The starting design was a 63-residue helical minibinder directed at methylated-DNA--[protein]-cysteine S-methyltransferase, a DNA repair protein from the Terrabacteria group. The structures here are models, and every effect on binding is a prediction drawn from them, not a measurement.

Target sequence: MKEETITVHGYHFRVCYEGEEIDGIYRTEQKGKKAGSPVVQKLESQLKEYWEGERKYFDVKLQMKGTDFQIACWKALLKIPYGETRSYQEIASMVGKEKACRAVGQAIHQNPFIIVVPCHRVISKNGSLGGYFYGEDMKRHLLEIEKSEPSHGIIDYRK

Starting binder sequence: DVMEEMMEMMREFFRSVDNEEEFNRNLVDFLEEVERRVGDRASEREFAFFMFDLEKEYKRRYQ

Computed backbone of the complex, before any changes:
């Protein structure tokens, strides 16, 4: 597994990858360099387009590793359309039974693909932002970029 | 204490499953049972530690 650190829009990301697949995208305080590998160059370009409001969906290959429950939660996040939000209870409904809602919340916070798997689109029912793993400052920025379109667009993440 | 209770339930769960497929098949039911038994007695921090430890043991056994 290899790593590169990149900087996009003033945020720094440690990108873990193997071949053409991304194994992780994490926020870091370490200032990045221009991406060297083709897969990280692709991610860096798409992140720039996203921050500029030009991209709504990512086209990168992710290597999801975890329990079946975690992966189901992360795939459910991918079904949240750009510009929409969901509650933690709504995600729990999508992947399992409502009585596992705290476990769903933890799986969402354990999302290893910041921005690309859109955990920032999940907020508490009362409107509070919830988790802090990636920082509330970034979550607010991401939601603000996306806020221009209230959409229930049809997006199929079932594969 | 509630942390010890959750850890004992985790140990029993790992002993009750024979392989990765069985683990994943039963995981949601197990997590629902943990929540039913501990509820609000477990703080968010305690529950996060429990979930972290569960994933760490899963990786140790199956990855």

The binder laid its second and third helices across two neighboring patches of the target. At one, binder N24, L27, V28 and Y58 met the stretch from target G66 to F69. At the other, binder F47 and M51 rested on the helix carrying target A103 and Q106, with L31 spanning F69 and A103. Target R102 formed salt bridges with binder E35 and E44 and hydrogen bonds with the backbone of binder G39 and A42.

## Trial 1: F47->E + A48->Y

In the binder's third helix, F47 packed against target R102, A103 and Q106, while A48 only grazed Q106. Predicted affinity decreased with the pair, and the variant had no reliable placement on the target. Trading a packed aromatic ring for a charge is a plausible cause, although the larger residue at 48 may have contributed.

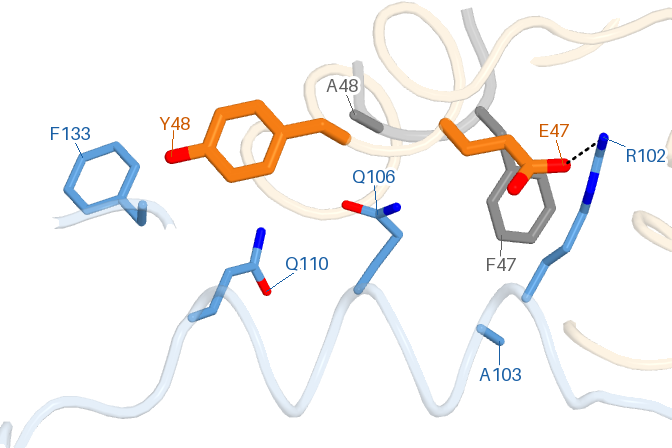
F47->E + A48->Y near target R102, A103 and Q106, with old side chains in gray, new ones in orange and target residues in blue. Each close-up shows one of several predicted models, with close polar atoms joined by dashes; the description keeps to bonds found in a majority of the models.

## Trial 2: A48->L + M51->R

Binder A48 sat at the fringe of target Q106, and M51, a turn further along, lay against A103 and Q106. This pair lowered predicted affinity, leaving the binding mode uncertain. Arginine may be poorly suited to covering a small nonpolar residue like A103, but its effect cannot be separated from the leucine's.

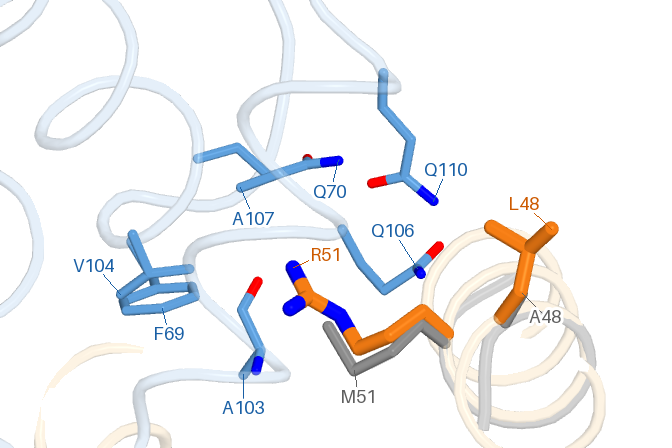
A48->L + M51->R laid onto the earlier design's pose, near target F69, A103 and Q106.

## Trial 3: N24->Q

N24, in the binder's second helix, touched target D68 and hydrogen-bonded to its backbone. Predicted affinity was essentially unchanged, so the starting design stayed in place. Glutamine, an amide one carbon longer, kept the bond and also reached T67, with no evident benefit in this sequence.

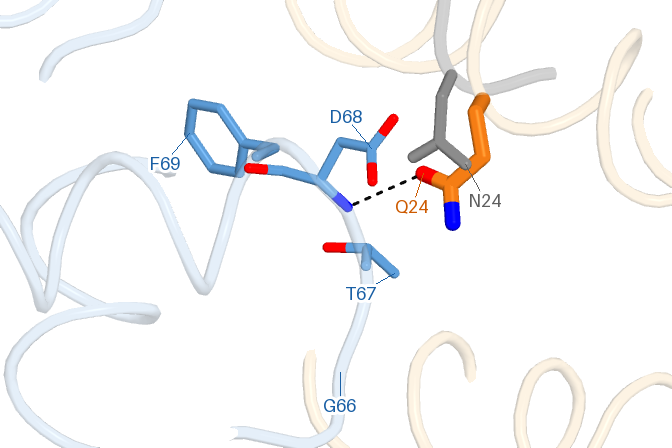
N24->Q beside target T67 and D68.

## Trial 4: F52->K

Binder F52, in the third helix, made only glancing contact with target Q110. With lysine there, predicted affinity increased, and this became the best design so far.

K52 was just as peripheral, but contacts shifted around target R102: it gained a hydrogen bond to the backbone of binder S43, and its salt bridge with E35 gave way to packing. Lysine may suit a largely exposed position better than phenylalanine, though its own contacts do not explain the gain.

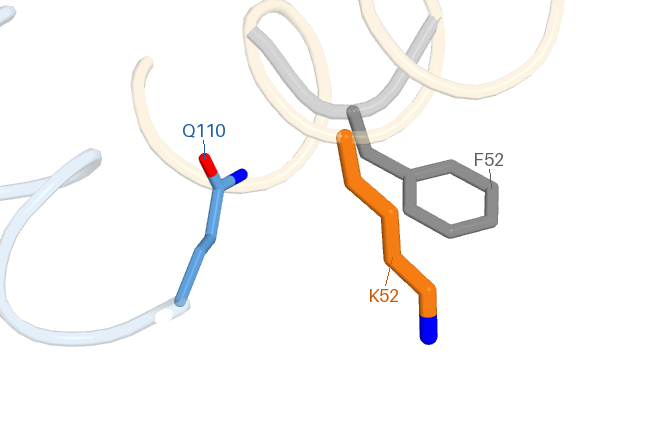
F52->K near target Q110.

## Trial 5: M51->H

This mutation altered only the binder methionine lying on target A103 and Q106. The result was a large decrease in predicted affinity, with no dependable pose. Methionine is flexible and nonpolar, and a rigid, polar histidine ring probably could not fit the same surface.

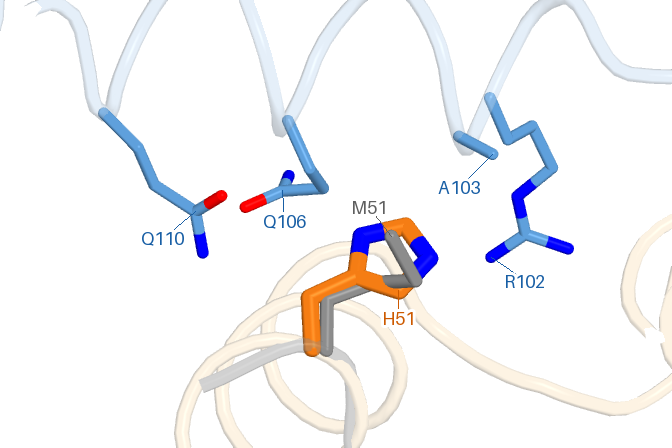
M51->H laid onto the earlier design's pose, near target A103 and Q106.

## Trial 6: N24->L + M51->A

Binder N24 supplied the hydrogen bond to the target D68 backbone, and M51 covered A103 and Q106. Predicted affinity fell sharply, and the variant could not be placed with confidence. Leucine's side chain cannot hydrogen-bond and alanine has little of methionine's reach, so either or both could be responsible.

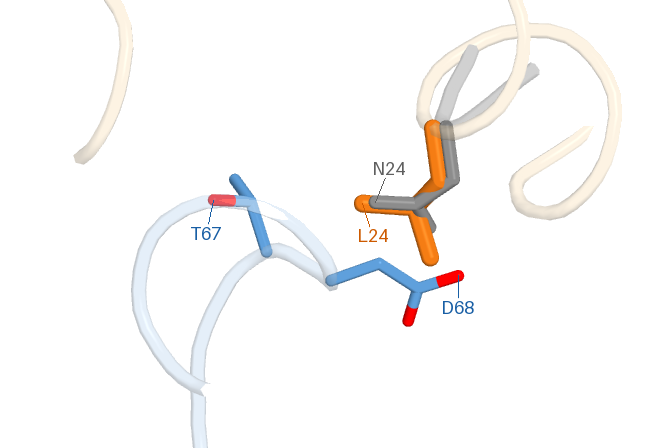
N24->L laid onto the earlier design's pose, beside target T67 and D68.

## Trial 7: E55->G + Y58->L

Toward the end of the binder's third helix, E55 rested on target Q70, and Y58 on G66 and T67. Together the mutations greatly decreased predicted affinity, and no convincing pose emerged. Glycine removes a side chain and tends to destabilize helices, while leucine lacks tyrosine's flat face; both may have loosened this end of the interface.

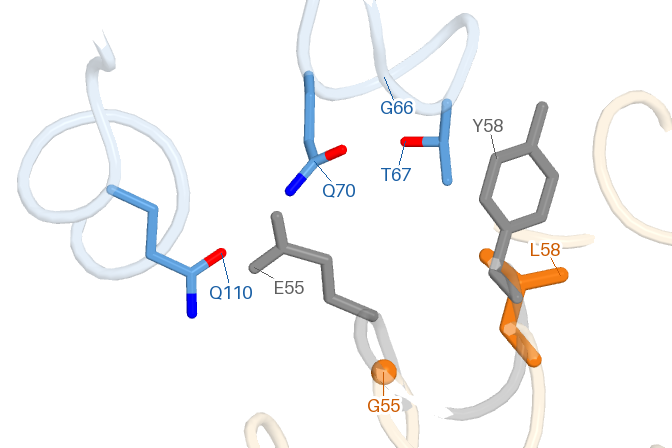
E55->G + Y58->L near target G66, T67 and Q70.

## Trial 8: E32->Y

E32, in the binder's second helix, packed against K99 in a target loop. Predicted affinity stayed about level, and the mutation was not kept. The binder took a different pose, in which Y32 hydrogen-bonded to target K97 and packed against K97 and A100. The new contacts apparently offered no net advantage over the old arrangement.

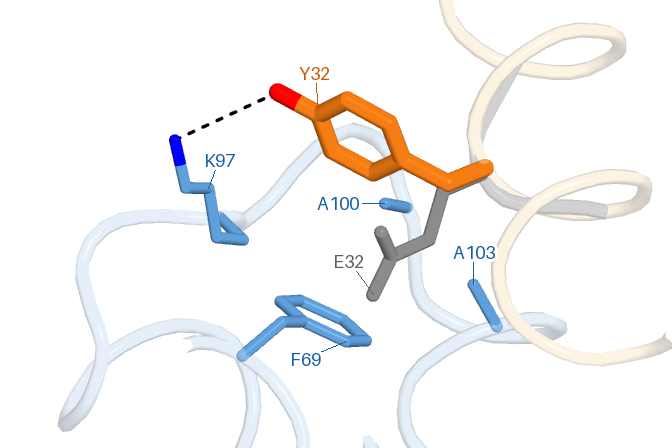
E32->Y near target K97 and A100, with the old binder laid onto the new pose.

## Trial 9: Y58->W

Binder Y58 lay over target G66 and T67. Tryptophan increased predicted affinity and joined K52 in the best design so far. It touched the same two residues. Because glycine leaves the target's backbone exposed, a broader flat ring probably covers this patch more fully.

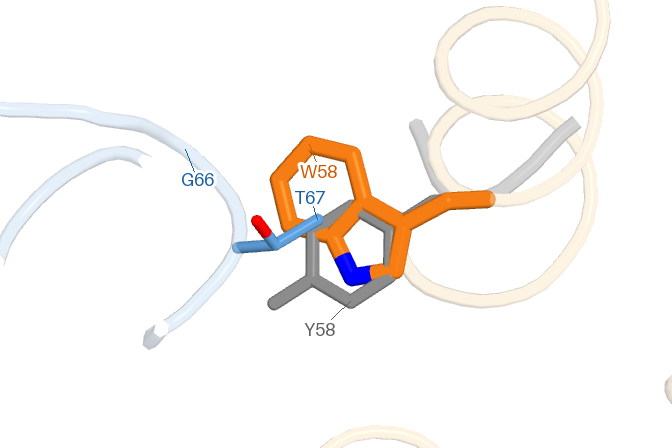
Y58->W against target G66 and T67.

## Trial 10: N24->Q

The mutation from trial 3 was now made in the binder carrying K52 and W58, where N24 still bonded to the target D68 backbone. This time predicted affinity decreased steeply. The binder adopted another pose, with Q24 hydrogen-bonding to target Q110 instead. Since glutamine had fitted beside D68 earlier, the loss seems tied to the changed pose, which the contacts do not explain.

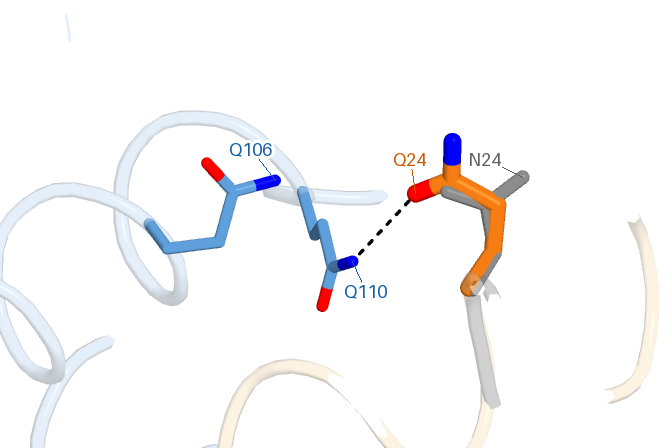
N24->Q near target Q106 and Q110, with the old binder laid onto the new pose.

## Trial 11: E55->V + K56->R

By this point binder E55 only brushed target Q70 and Q110, and its third-helix neighbor K56 had no consistent partner on the target. A large increase in predicted affinity followed, and both mutations were carried forward.

V55 packed against Q70, whereas R56 still made no lasting contact. A compact nonpolar side chain may sit against Q70 more easily than a charged one that prefers water. The arginine could also have helped indirectly, as neither mutation was tried alone.

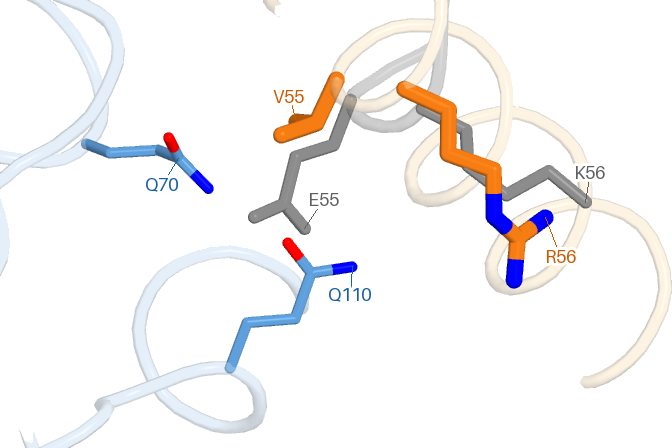
E55->V + K56->R near target Q70 and Q110.

## Trial 12: E35->F + A48->Y

Binder E35 now packed against target A100 and R102 and hydrogen-bonded to the backbone of C101, R102 and A103. Binder A48 lay at the margins of Q106 and Q110. Predicted affinity dropped substantially.

F35 packed on target R102, A103 and Q106, and Y48 touched Q110 and made a backbone hydrogen bond with it. The pose shifted, however, and the binder lost the N24 bond to D68, the L31 contact with F69 and the A42 bond to R102. Glutamate probably caps the exposed backbone NH groups at the start of the target helix, which phenylalanine cannot do. The bulk of Y48 may also have displaced the binder.

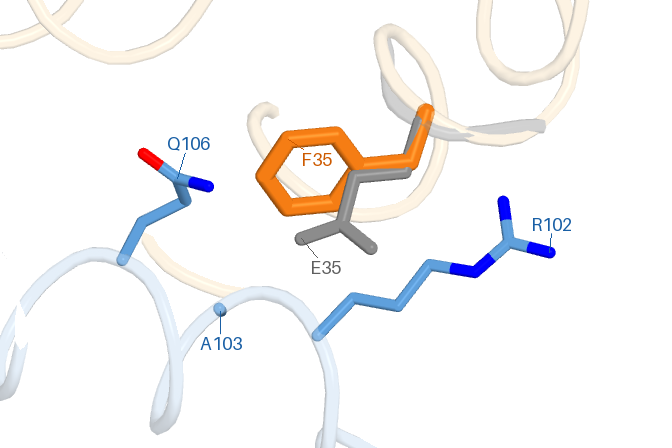
E35->F near target R102, A103 and Q106, with the old binder laid onto the new pose.

## Trial 13: M6->L + N24->Q

M6, in the binder's first helix, had no regular contact with the target, and N24 retained its bond to the target D68 backbone. Predicted affinity rose, making this the best design so far.

L6 also stayed clear of the target. Q24 kept the backbone bond and packed against both T67 and D68, while binder V28 lost contact with target F69. Glutamine alone had been neutral once and strongly unfavorable once, so the gain cannot simply be assigned to it. It may depend on L6 or on the mutations at 55 and 56.

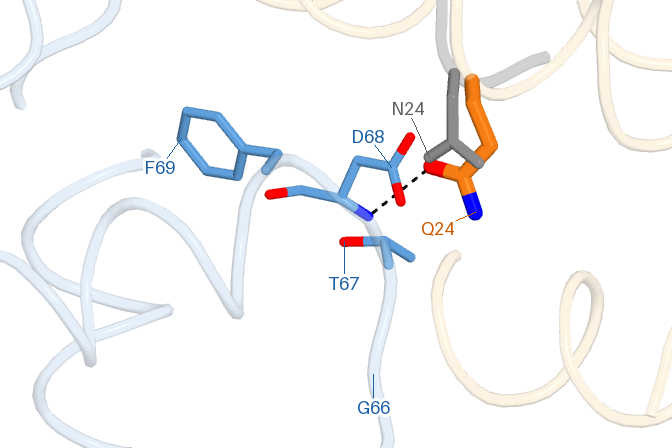
N24->Q beside target T67, D68 and F69.

## Trial 14: E32->R + E35->R

Binder E32 lay against target K99, and E35 held the backbone of C101 through A103. Reversing both charges caused a major decrease in predicted affinity, and no trustworthy pose was found. The arginines would likely be repelled by target K99 and R102, and R35 could not accept hydrogen bonds as glutamate did.

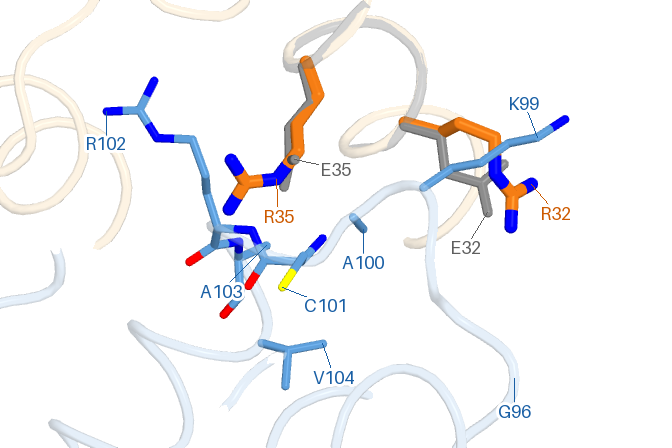
E32->R + E35->R laid onto the earlier design's pose, near target K99, C101, R102 and A103.

## Trial 15: E35->D + E44->R

Binder E35 bonded to the target backbone around R102, while E44, in the third helix, formed a salt bridge with that arginine. Predicted affinity was much lower for this variant. D35 barely reached target K99 and R102, and R44 only skimmed R102, Q106, G130 and G131. Aspartate keeps the charge but may be too short for the backbone bonds, and R44 replaces attraction with likely repulsion. Their separate costs are unknown.

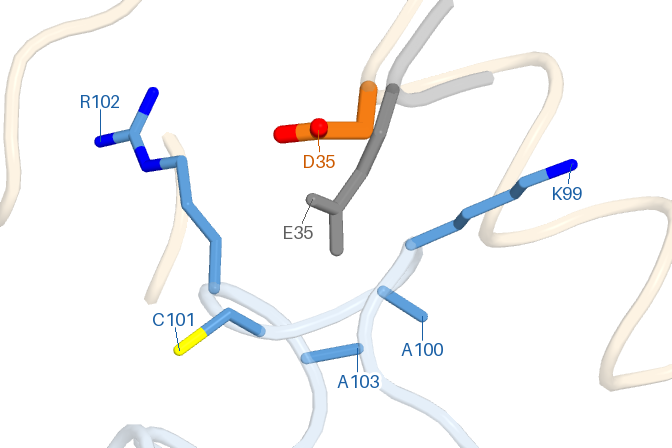
E35->D near target K99 through A103.

## Trial 16: A42->E + W58->T

A42, in the binder loop between the second and third helices, hydrogen-bonded through its backbone to target R102, and W58 covered G66 and T67. The pair decreased predicted affinity heavily and left the pose unresolved. Threonine is probably too small to replace the ring. Glutamate could in principle keep the backbone bond, but may have disturbed the loop.

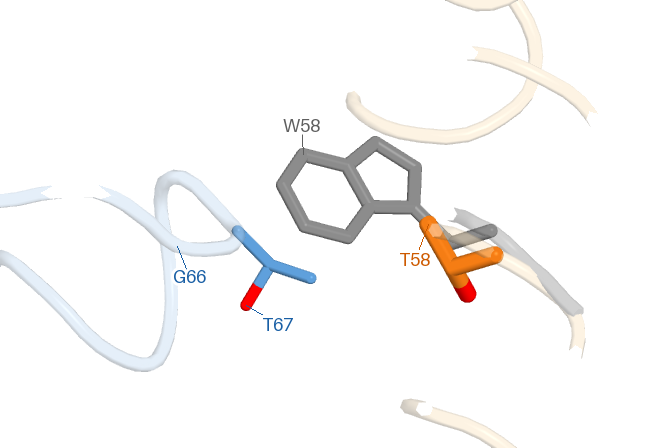
W58->T beside target G66 and T67.

## Trial 17: Q24->Y + V55->I

Binder Q24 packed on target T67 and D68 and bonded to the D68 backbone, while V55 touched Q70. Here predicted affinity decreased by a wide margin. Both new residues packed against the same partners, but Y24 lacked the hydrogen bond. That loss is a plausible cause, although the extra bulk of I55 may also matter.

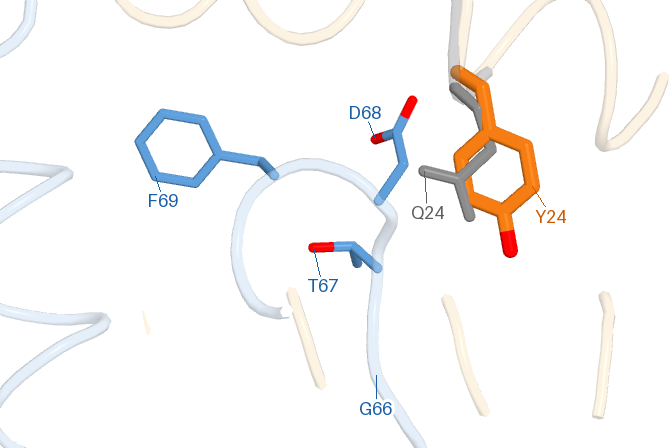
Q24->Y beside target T67 and D68.

## The final design

The overall best was the design from trial 13, carrying M6->L + N24->Q + F52->K + E55->V + K56->R + Y58->W. Its predicted affinity was far higher than the starting design's, and its interface was modeled with confidence.

Final binder sequence: DVMEELMEMMREFFRSVDNEEEFQRNLVDFLEEVERRVGDRASEREFAFFMKDLVREWKRRYQ

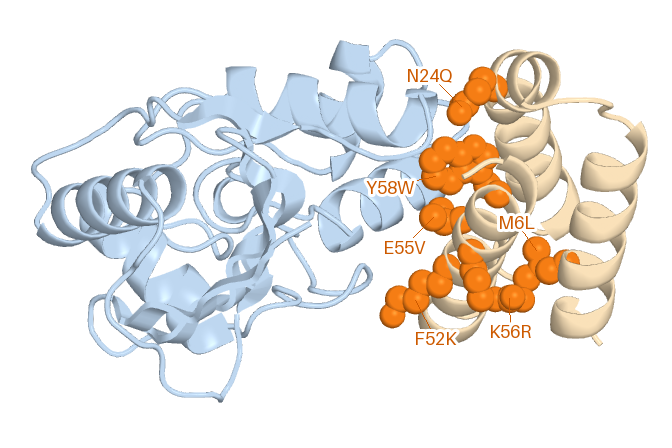
The whole final complex, with the target in pale blue, the binder in pale orange and side chains that differ from the start as orange spheres.

## What the predictions favor

Around target R102, the predictions favor glutamate at binder 35 to reach the backbone of C101 through A103, glutamate at 44 for the salt bridge, and a loop that offers backbone hydrogen bonds from 39, 42 and 43. Beside these, they favor nonpolar packing over target F69, A103 and Q106 by binder L31, F47 and M51.

At the other patch, they favor a broad aromatic ring at binder 58 over target G66 and T67, and an amide at 24 that bonds to the D68 backbone, with glutamine's value depending on the rest of the sequence. Binder F23 and L27 add packing on T67. Valine at 55 against target Q70 was favored in combination with R56, and lysine was preferred to phenylalanine at the peripheral position 52.

The predictions argue against histidine at binder 51. On the weaker evidence of paired mutations, they also disfavor positive charge facing target K99 and R102, a shorter or aromatic side chain at 35, charge at 47 or 51, bulk at 48, small residues at 51 or 58, and giving up the hydrogen bond at 24.